How do you cover a largely greasy protein surface while also satisfying the polar groups scattered around it? That is the problem posed by this site on an EthD domain-containing protein from leotiomyceta. Its strands present leucines and valines, while neighbouring helices and loops mix aromatic and aliphatic side chains with charges and amides.

Target sequence: MATKEKLLRLTLMQYKNPSLSDEEFQKHWSEHHAPMASGWLARNGIIGYTQYHTPPEKRNLASSLAETVGATVAPFDAYIEFMVHNVEDLWKATSDPEYPVKMQPDEQYMFDHGKMQVTVGWVEVYVQDGKVVNIVDGKSAFTQ

The starting design is an 84-residue helical minibinder: SEKEKELEEVLEFYKEYRKKAKGKPLEEAVEILNEMLEKSPNKKLYNFLMPMMFLTIFILEGAITEEEALERHRDFFELWWKHR

Predicted structure:
Amino acid sequence: MATKEKLLRLTLMQYKNPSLSDEEFQKHWSEHHAPMASGWLARNGIIGYTQYHTPPEKRNLASSLAETVGATVAPFDAYIEFMVHNVEDLWKATSDPEYPVKMQPDEQYMFDHGKMQVTVGWVEVYVQDGKVVNIVDGKSAFTQ
Amino acid sequence: SEKEKELEEVLEFYKEYRKKAKGKPLEEAVEILNEMLEKSPNKKLYNFLMPMMFLTIFILEGAITEEEALERHRDFFELWWKHR
């Protein structure tokens, strides 16, 4: 049985531009940025794009639990994931003229430059829509 | 020319960044990049944050050399300049 190809995930952890309110940032990110970014990314072969919204009220909700167990709350305002077959697909996307023309100005509007963090890894999905996936004969499809 | 001056600033910044980041893991390299961008008086350099991060990833994965990354950075400058 052939080993299933692992999709890669690049994640950006970002902070909102301090000149925006949390409400302004959240609305802009969902309503203005997401439609524009989705088209650009899909056209350039990016397999997945998600926005994970972690505004202060959600981080404050987590703080009491974190204090109780000695944990810390991650301070980012935005967690962005890209799913790709190859990280080079992200270079292809940034080489699309739409990136400097449309994406960069909006990124500069939304985000506090200089506070970005990044991870790169792969994804193994085992439960999707409430169902076990990628388990074949009791074994991971990614490790054969 | 204005283009040549800006290109020289972009490439000098990138080369200084790579000198400081070489041999470091991704997390440290990005911290160095963020710090250098914050301290730079030329704030247009923030337009190159994402390209520099991707080139760093590619170097660390062994997909391209430092020389190839510099060539790609120059290529991105040309794209940015054309559409700025």
């Amino acid at each position: 049985m052939a080993t299933k190809e692992k999709l890669l995930r690049l994640t950006l952890m970002q902070y909102k531009n301090p000149s925006l309110s949390d409400e302004e940032f959240q609305k802009h990110w969902s309503e203005h940025h997401a439609p524009m970014a989705s088209g650009w990314l899909a056209r350039n072969g990016i397999i997945g794009y998600t926005q994970y919204h972690t505004p202060p009220e959600k981080r404050n909700l987590a703080s009491s639990l974190a204090e109780t167990v000695g944990a810390t709350v991650a301070p980012f305002d935005a967690y962005i994931e890209f799913m790709v077959h190859n990280v080079e697909d992200l270079w292809k996307a940034t080489s699309d003229p739409e990136y400097p023309v449309k994406m960069q100005p909006d990124e500069q509007y939304m985000f506090d430059h200089g506070k970005m963090q990044v991870t790169v890894g792969w994804v193994e999905v085992y439960v999707q829509d409430g169902k076990v996936v990628n388990i074949v004969d009791g074994k991971s499809a990614f490790t054969q | 020319s204005e283009k040549e001056k800006e290109l020289e600033e972009v490439l000098e910044f990138y080369k200084e960044y790579r000198k400081k980041a070489k041999g470091k893991p991704l997390e440290e390299a990005v911290e160095i990049l963020n710090e250098m961008l914050e301290k730079s008086p030329n704030k247009k350099l923030y337009n190159f944050l994402m390209p520099m991060m991707f080139l760093t990833i590619f170097i660390l994965e062994g997909a391209i050399t430092e020389e190839e990354a510099l060539e790609r950075h120059r290529d991105f400058f040309e794209l940015w300049w054309k559409h700025r």

All structures here are predictions, and the verdicts on binding are computed from them, not measured. Each step mutates the baseline, meaning the best design so far.

## Step 1: L26K

Binder L26, on helix 2, rests against target V118. Replacing it with lysine is predicted to impair binding, so leucine stays. The lysine shifts to target T119 and V120, and its charge probably suits this apolar stretch of strand poorly.

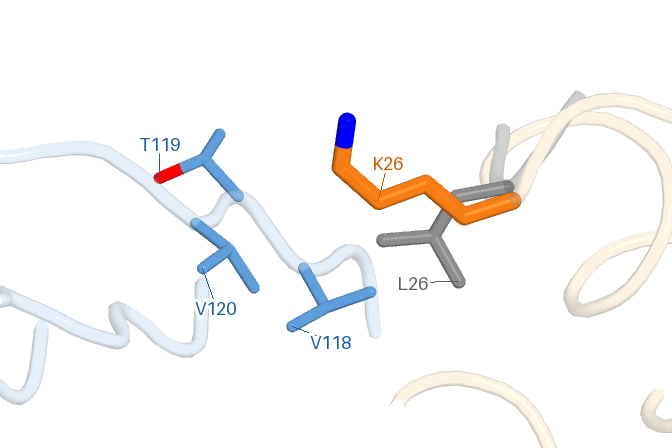
L26K beside target V118, T119 and V120, with the old side chain gray, the new one orange and target residues blue. These views use one predicted model apiece and draw its polar contacts as dashes; some don't hold up in repeat predictions, and the text doesn't count them.

## Step 2: N34D+L55M+F58W

Binder N34 touches target G114 and hydrogen-bonds to the M116 backbone. Binder L55 and F58 both meet target W91, with F58 also covering V87 and E88. The variant underperforms badly in silico and is dropped. It has no reliable bound model, though a lost hydrogen-bond donor at 34 and crowding at 58 are both plausible causes.

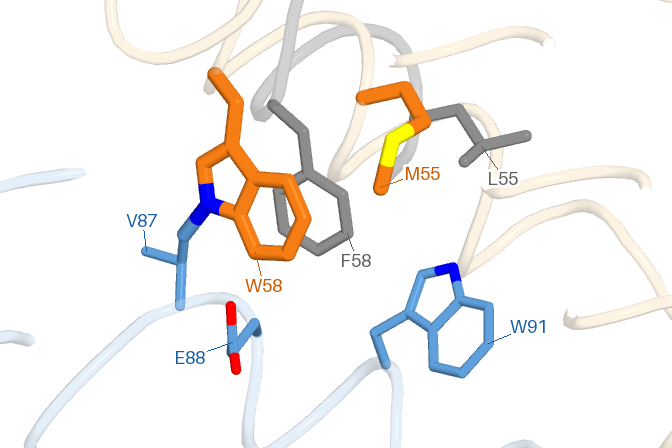
F58W and L55M near target V87, E88 and W91.

## Step 3: F54V+I57F+F58K

Along binder helix 3, F54 contacts target L10, L90, W91 and T94, I57 contacts target V120, and F58 covers target V87, E88 and W91. These mutations are expected to reduce affinity sharply, and none is kept. Binder V54 holds only target L90 and W91, F57 adds target V87 and L90, and K58 forms a salt bridge with target E88 but leaves W91. Lost apolar packing may outweigh the gains, but no single mutation can be blamed.

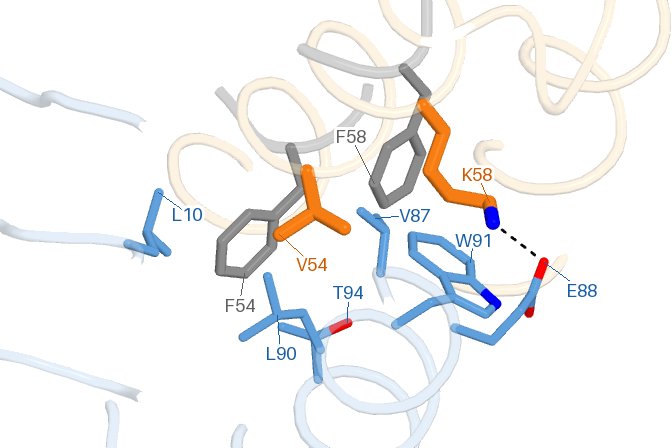
F54V and F58K with target L10, V87, E88, L90, W91 and T94.

## Step 4: F58Y

This adds a hydroxyl to the binder ring lying over target V87, E88 and W91. The result is expected to be a weaker binder, leaving the baseline unchanged. Tyrosine keeps those neighbours and even hydrogen-bonds to the target W91 backbone, so the contacts do not explain the loss.

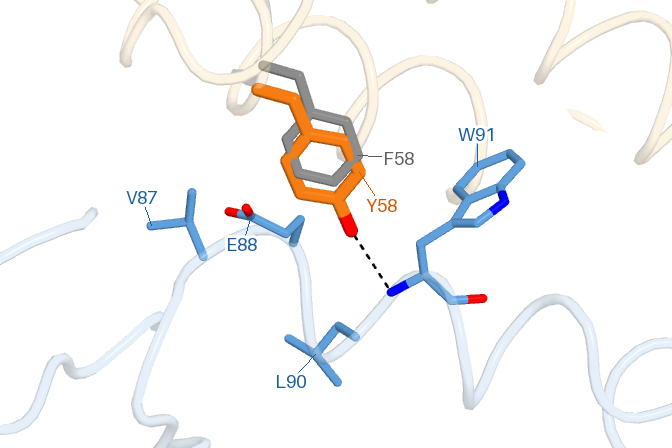
F58Y against target V87, E88, L90 and W91.

## Step 5: Y46M+P51W+L79N

Binder Y46 leans on target H113, P51 on target W91, and L79 on target S95, P97 and P100. Changing all three is predicted to impair binding severely, and the set is discarded. No dependable complex emerges. Tryptophan may be too large at 51, or asparagine too polar beside the target's prolines.

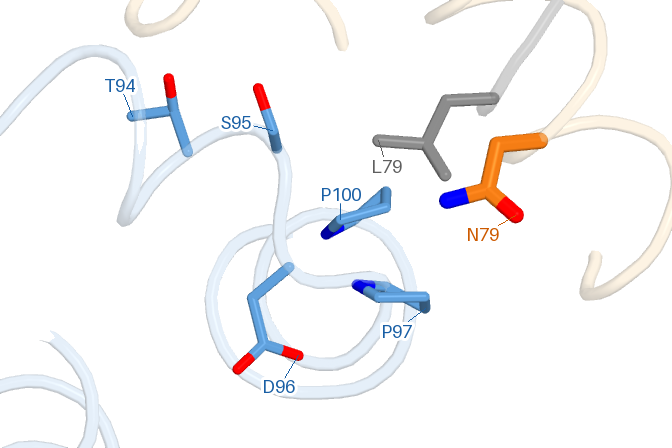
L79N near target S95, P97 and P100.

## Step 6: I57L

Binder I57, which touches target V120, becomes its isomer leucine. This design outperforms the baseline in silico and replaces it. L57 reaches both target V87 and V120, and binder L26 picks up V120 too. Moving the branch one carbon outward probably improves the fit between the target's helix and strand without sacrificing hydrophobicity.

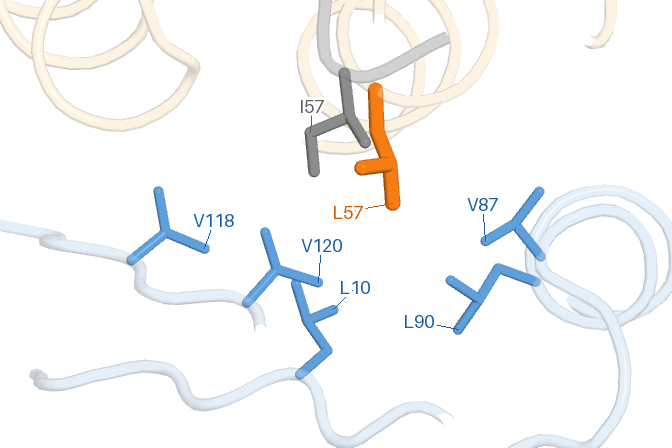
I57L among target L10, V87, L90, V118 and V120.

## Step 7: P51F

Binder P51 sits in helix 3 against target W91. Phenylalanine here is expected to hurt a great deal, so proline is retained. The variant cannot be placed on the target with confidence. Since this is the only mutation, a reasonable inference is that the position lacks room for a large ring, or that proline shapes the helix usefully.

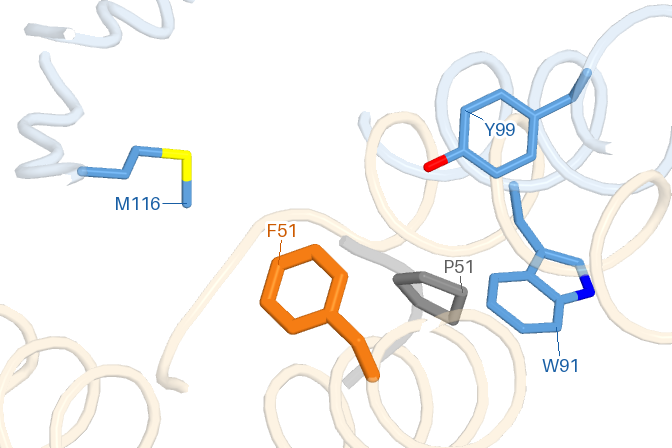
P51F laid onto the baseline pose, with target W91, Y99 and M116.

## Step 8: I64N+L79Y+W80N

Binder I64 only grazes target E88, as W80 does target Q104, while L79 lies on target S95, P97 and P100. The combination is expected to be a far weaker binder and is set aside. Its binding geometry is unresolved. Two asparagines in place of hydrophobic residues might unsettle the binder's fold, or tyrosine might fit poorly at 79.

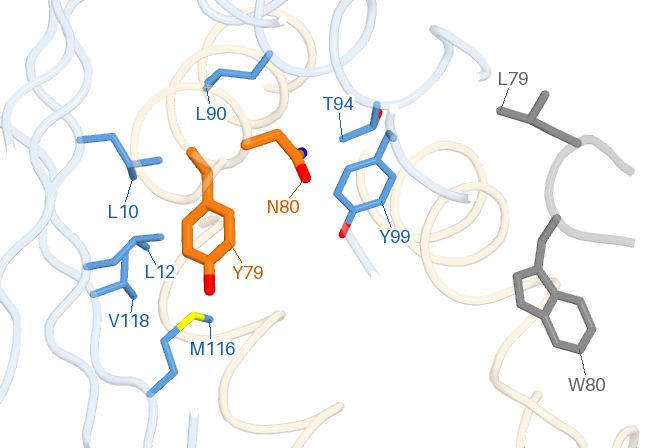
L79Y and W80N laid onto the baseline pose, with target residues including L90, T94, Y99 and M116.

## Step 9: F58L+E68Q+R84Q

In the current baseline, binder F58 touches target V87 and W91, while E68 and R84 have no consistent target partner. The trio is predicted to improve binding and is carried forward. L58 contacts target V87, E88 and W91, binder E61 gains target V87, and binder H83 loses target P97. Leucine may fit more comfortably than an aromatic ring, although the glutamines could also contribute.

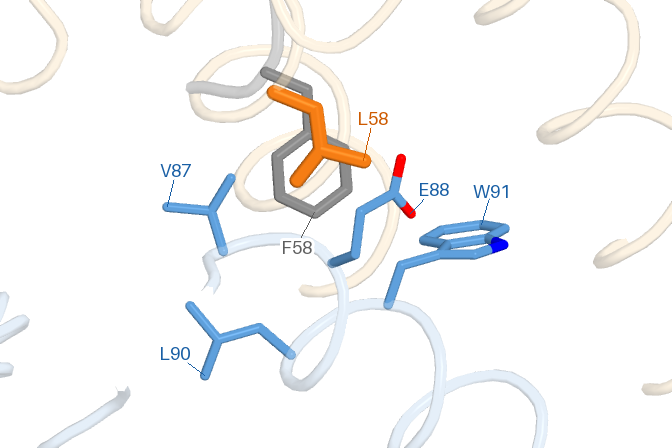
F58L against target V87, E88, L90 and W91.

## Step 10: P51L+M53E+R72M

Binder P51 now meets target W91 and T94, and M53 lies on target L12, M116 and V118. Binder R72 forms a salt bridge with target E88 and flanks W91. In silico, the mutant underperforms by a wide margin, so the baseline stands. Without a trustworthy pose, the suspects are extra bulk at 51, a charge facing apolar residues at 53 and removal of the salt bridge.

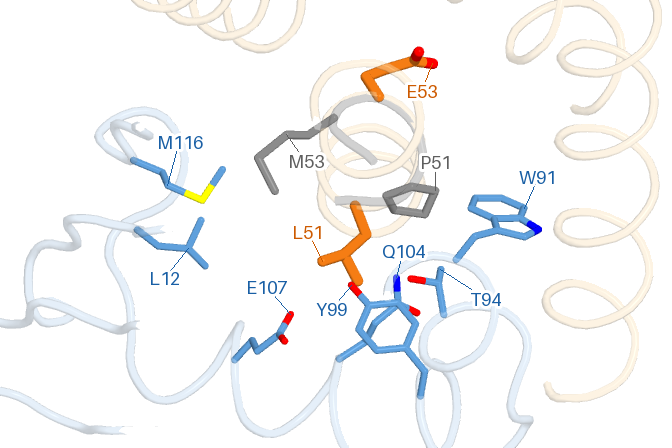
P51L and M53E laid onto the baseline pose, with target residues including L12, W91, T94 and M116.

## Step 11: L49V+L57I+L79T

Three binder leucines become beta-branched residues: L49 on target M116, L57 on target V87 and V120, and L79 on target S95, P97 and P100. This is expected to reduce affinity greatly, and the leucines remain. V49 and T79 now only brush the target, suggesting that they are too short. I57 keeps both partners, but binder L26 loses target V120, reversing a gain from step 6.

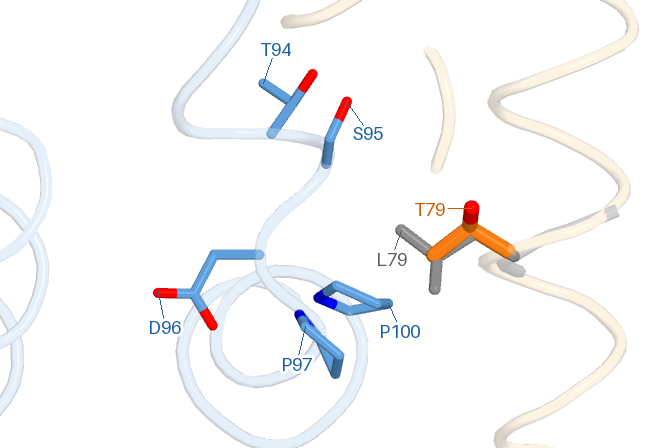
L79T near target S95, P97 and P100.

## Step 12: Y14F+F54V+F76W

Binder Y14 makes no lasting target contact, F54 now touches target L10 and L90, and F76 touches target W91, T94 and Y99. The variant is expected to be a stronger binder and becomes the baseline.

W76 keeps those partners, adds target P100 and hydrogen-bonds to the T94 backbone. Binder V54 meets target L90 and W91, while binder M53 moves from target L12 and V118 to L10. The indole, with more surface and an NH donor, is a plausible source of the gain, but it is not tested alone. F54V also appears in the rejected step 3, so its own effect is unclear.

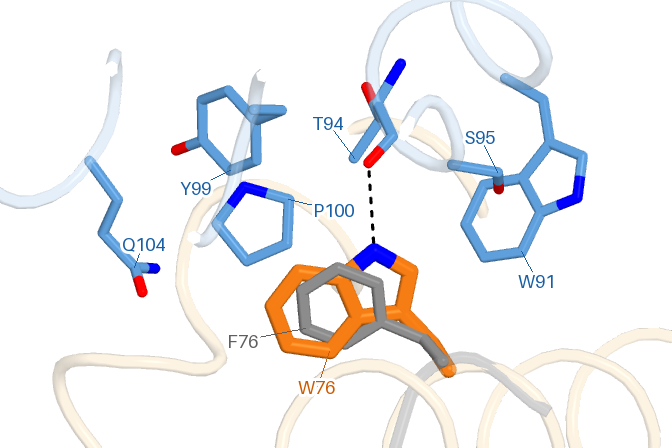
F76W with target W91, T94, Y99 and P100.

## Step 13: E27N+L55R+R72K

Binder E27 skims target V118, L55 and R72 both touch target W91, and R72 also pairs with target E88. Together the mutations are expected to hurt substantially and are not adopted. R55 and K72 still reach target W91, but the salt bridge disappears, and binder P51 and W76 lose their packing against target T94. Lysine may lack the reach for that ion pair, and a charge at 55 may disturb the apolar cluster.

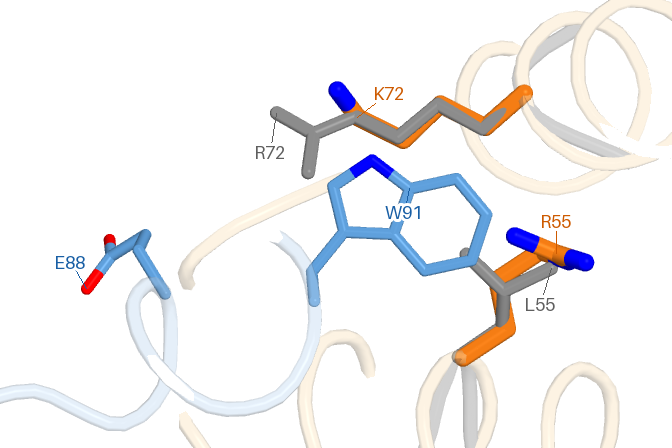
R72K and L55R beside target E88 and W91.

## Step 14: K5R

Binder K5, on helix 1, has no stable contact with the target. Arginine leaves predicted binding essentially unchanged, so lysine stays. The new residue finds no partner either, which likely explains why this charge-preserving swap matters so little.

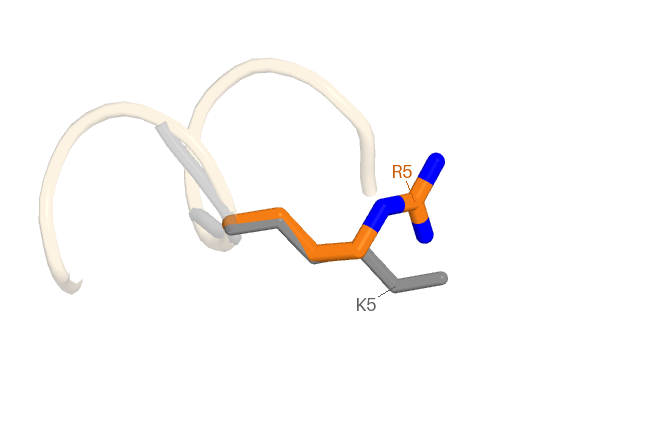
K5R, with no target residue close enough to draw.

## Step 15: L26F

Binder L26, now spanning target V118 and V120, becomes phenylalanine. The variant performs about the same in silico and is not kept. The ring adds target L10 and T119 without evident benefit. Taken with step 1, this suggests that apolar character matters more here than size.

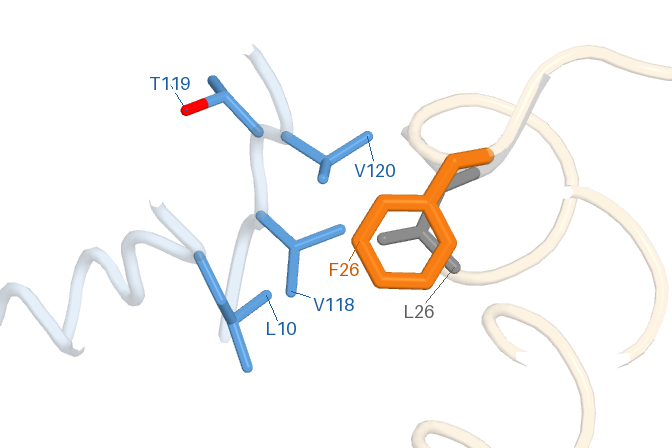
L26F with target L10, V118, T119 and V120.

## Step 16: N34E

Binder N34 still touches target G114 and hydrogen-bonds to the M116 backbone. Glutamate is expected neither to help nor to hurt, and the baseline holds. E34 hydrogen-bonds to the backbone of target K115 and M116, while binder M53 trades target L10 for L12. The cost of desolvating a carboxylate may offset the added bonding.

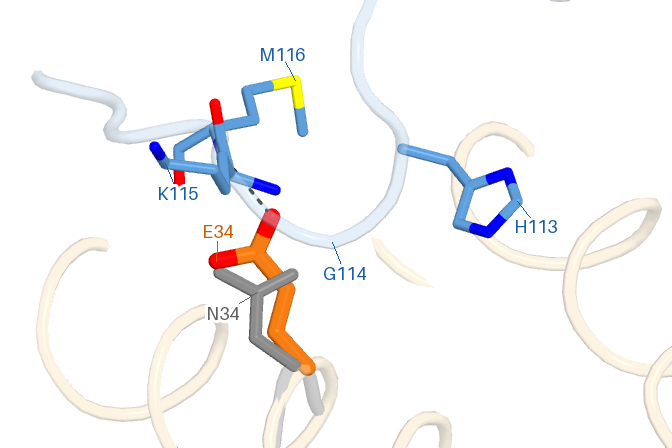
N34E along target H113, G114, K115 and M116.

## The resulting design

The best design is the one from step 12, carrying Y14F+F54V+I57L+F58L+E68Q+F76W+R84Q. It far outperforms the start in silico, and its interface is predicted with confidence.

Final sequence: SEKEKELEEVLEFFKEYRKKAKGKPLEEAVEILNEMLEKSPNKKLYNFLMPMMVLTLLILEGAITEEQALERHRDWFELWWKHQ

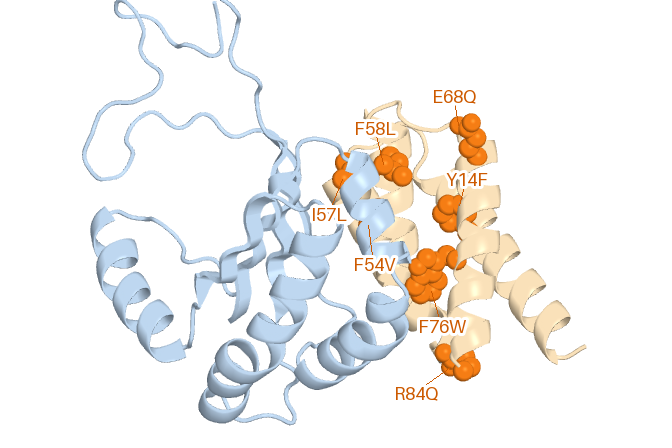
The final complex, with the target pale blue, the binder pale orange and side chains that differ from the start as orange spheres.

## What this target wants

The predictions favor a hydrophobic collar around target W91, built from binder P51, V54, L55, L58 and W76. Proline is the preferred residue at 51, and leucine beats isoleucine at 57, where it spans target V87 and V120. Leucine at 58 and tryptophan at 76 belong to favored combinations, though neither is isolated.

Farther out, the models favor apolar side chains with enough reach: leucine or phenylalanine at 26 and methionine at 53 for the target's strands, leucine at 49 for target M116, and leucine at 79 for target P97 and P100. Polar contacts complete the site. Binder R72 pairs with target E88, N47 hydrogen-bonds to target Q104 and Q108, and either asparagine or glutamate at 34 engages the target M116 backbone.

The clearest things to avoid are phenylalanine at 51, lysine at 26 and tyrosine at 58. Combined mutations also argue, less directly, against other bulky residues at 51, charges at 53, 55 or 58, shorter side chains at 49 and 79, and replacing R72. Extra contacts alone do not guarantee better predicted binding.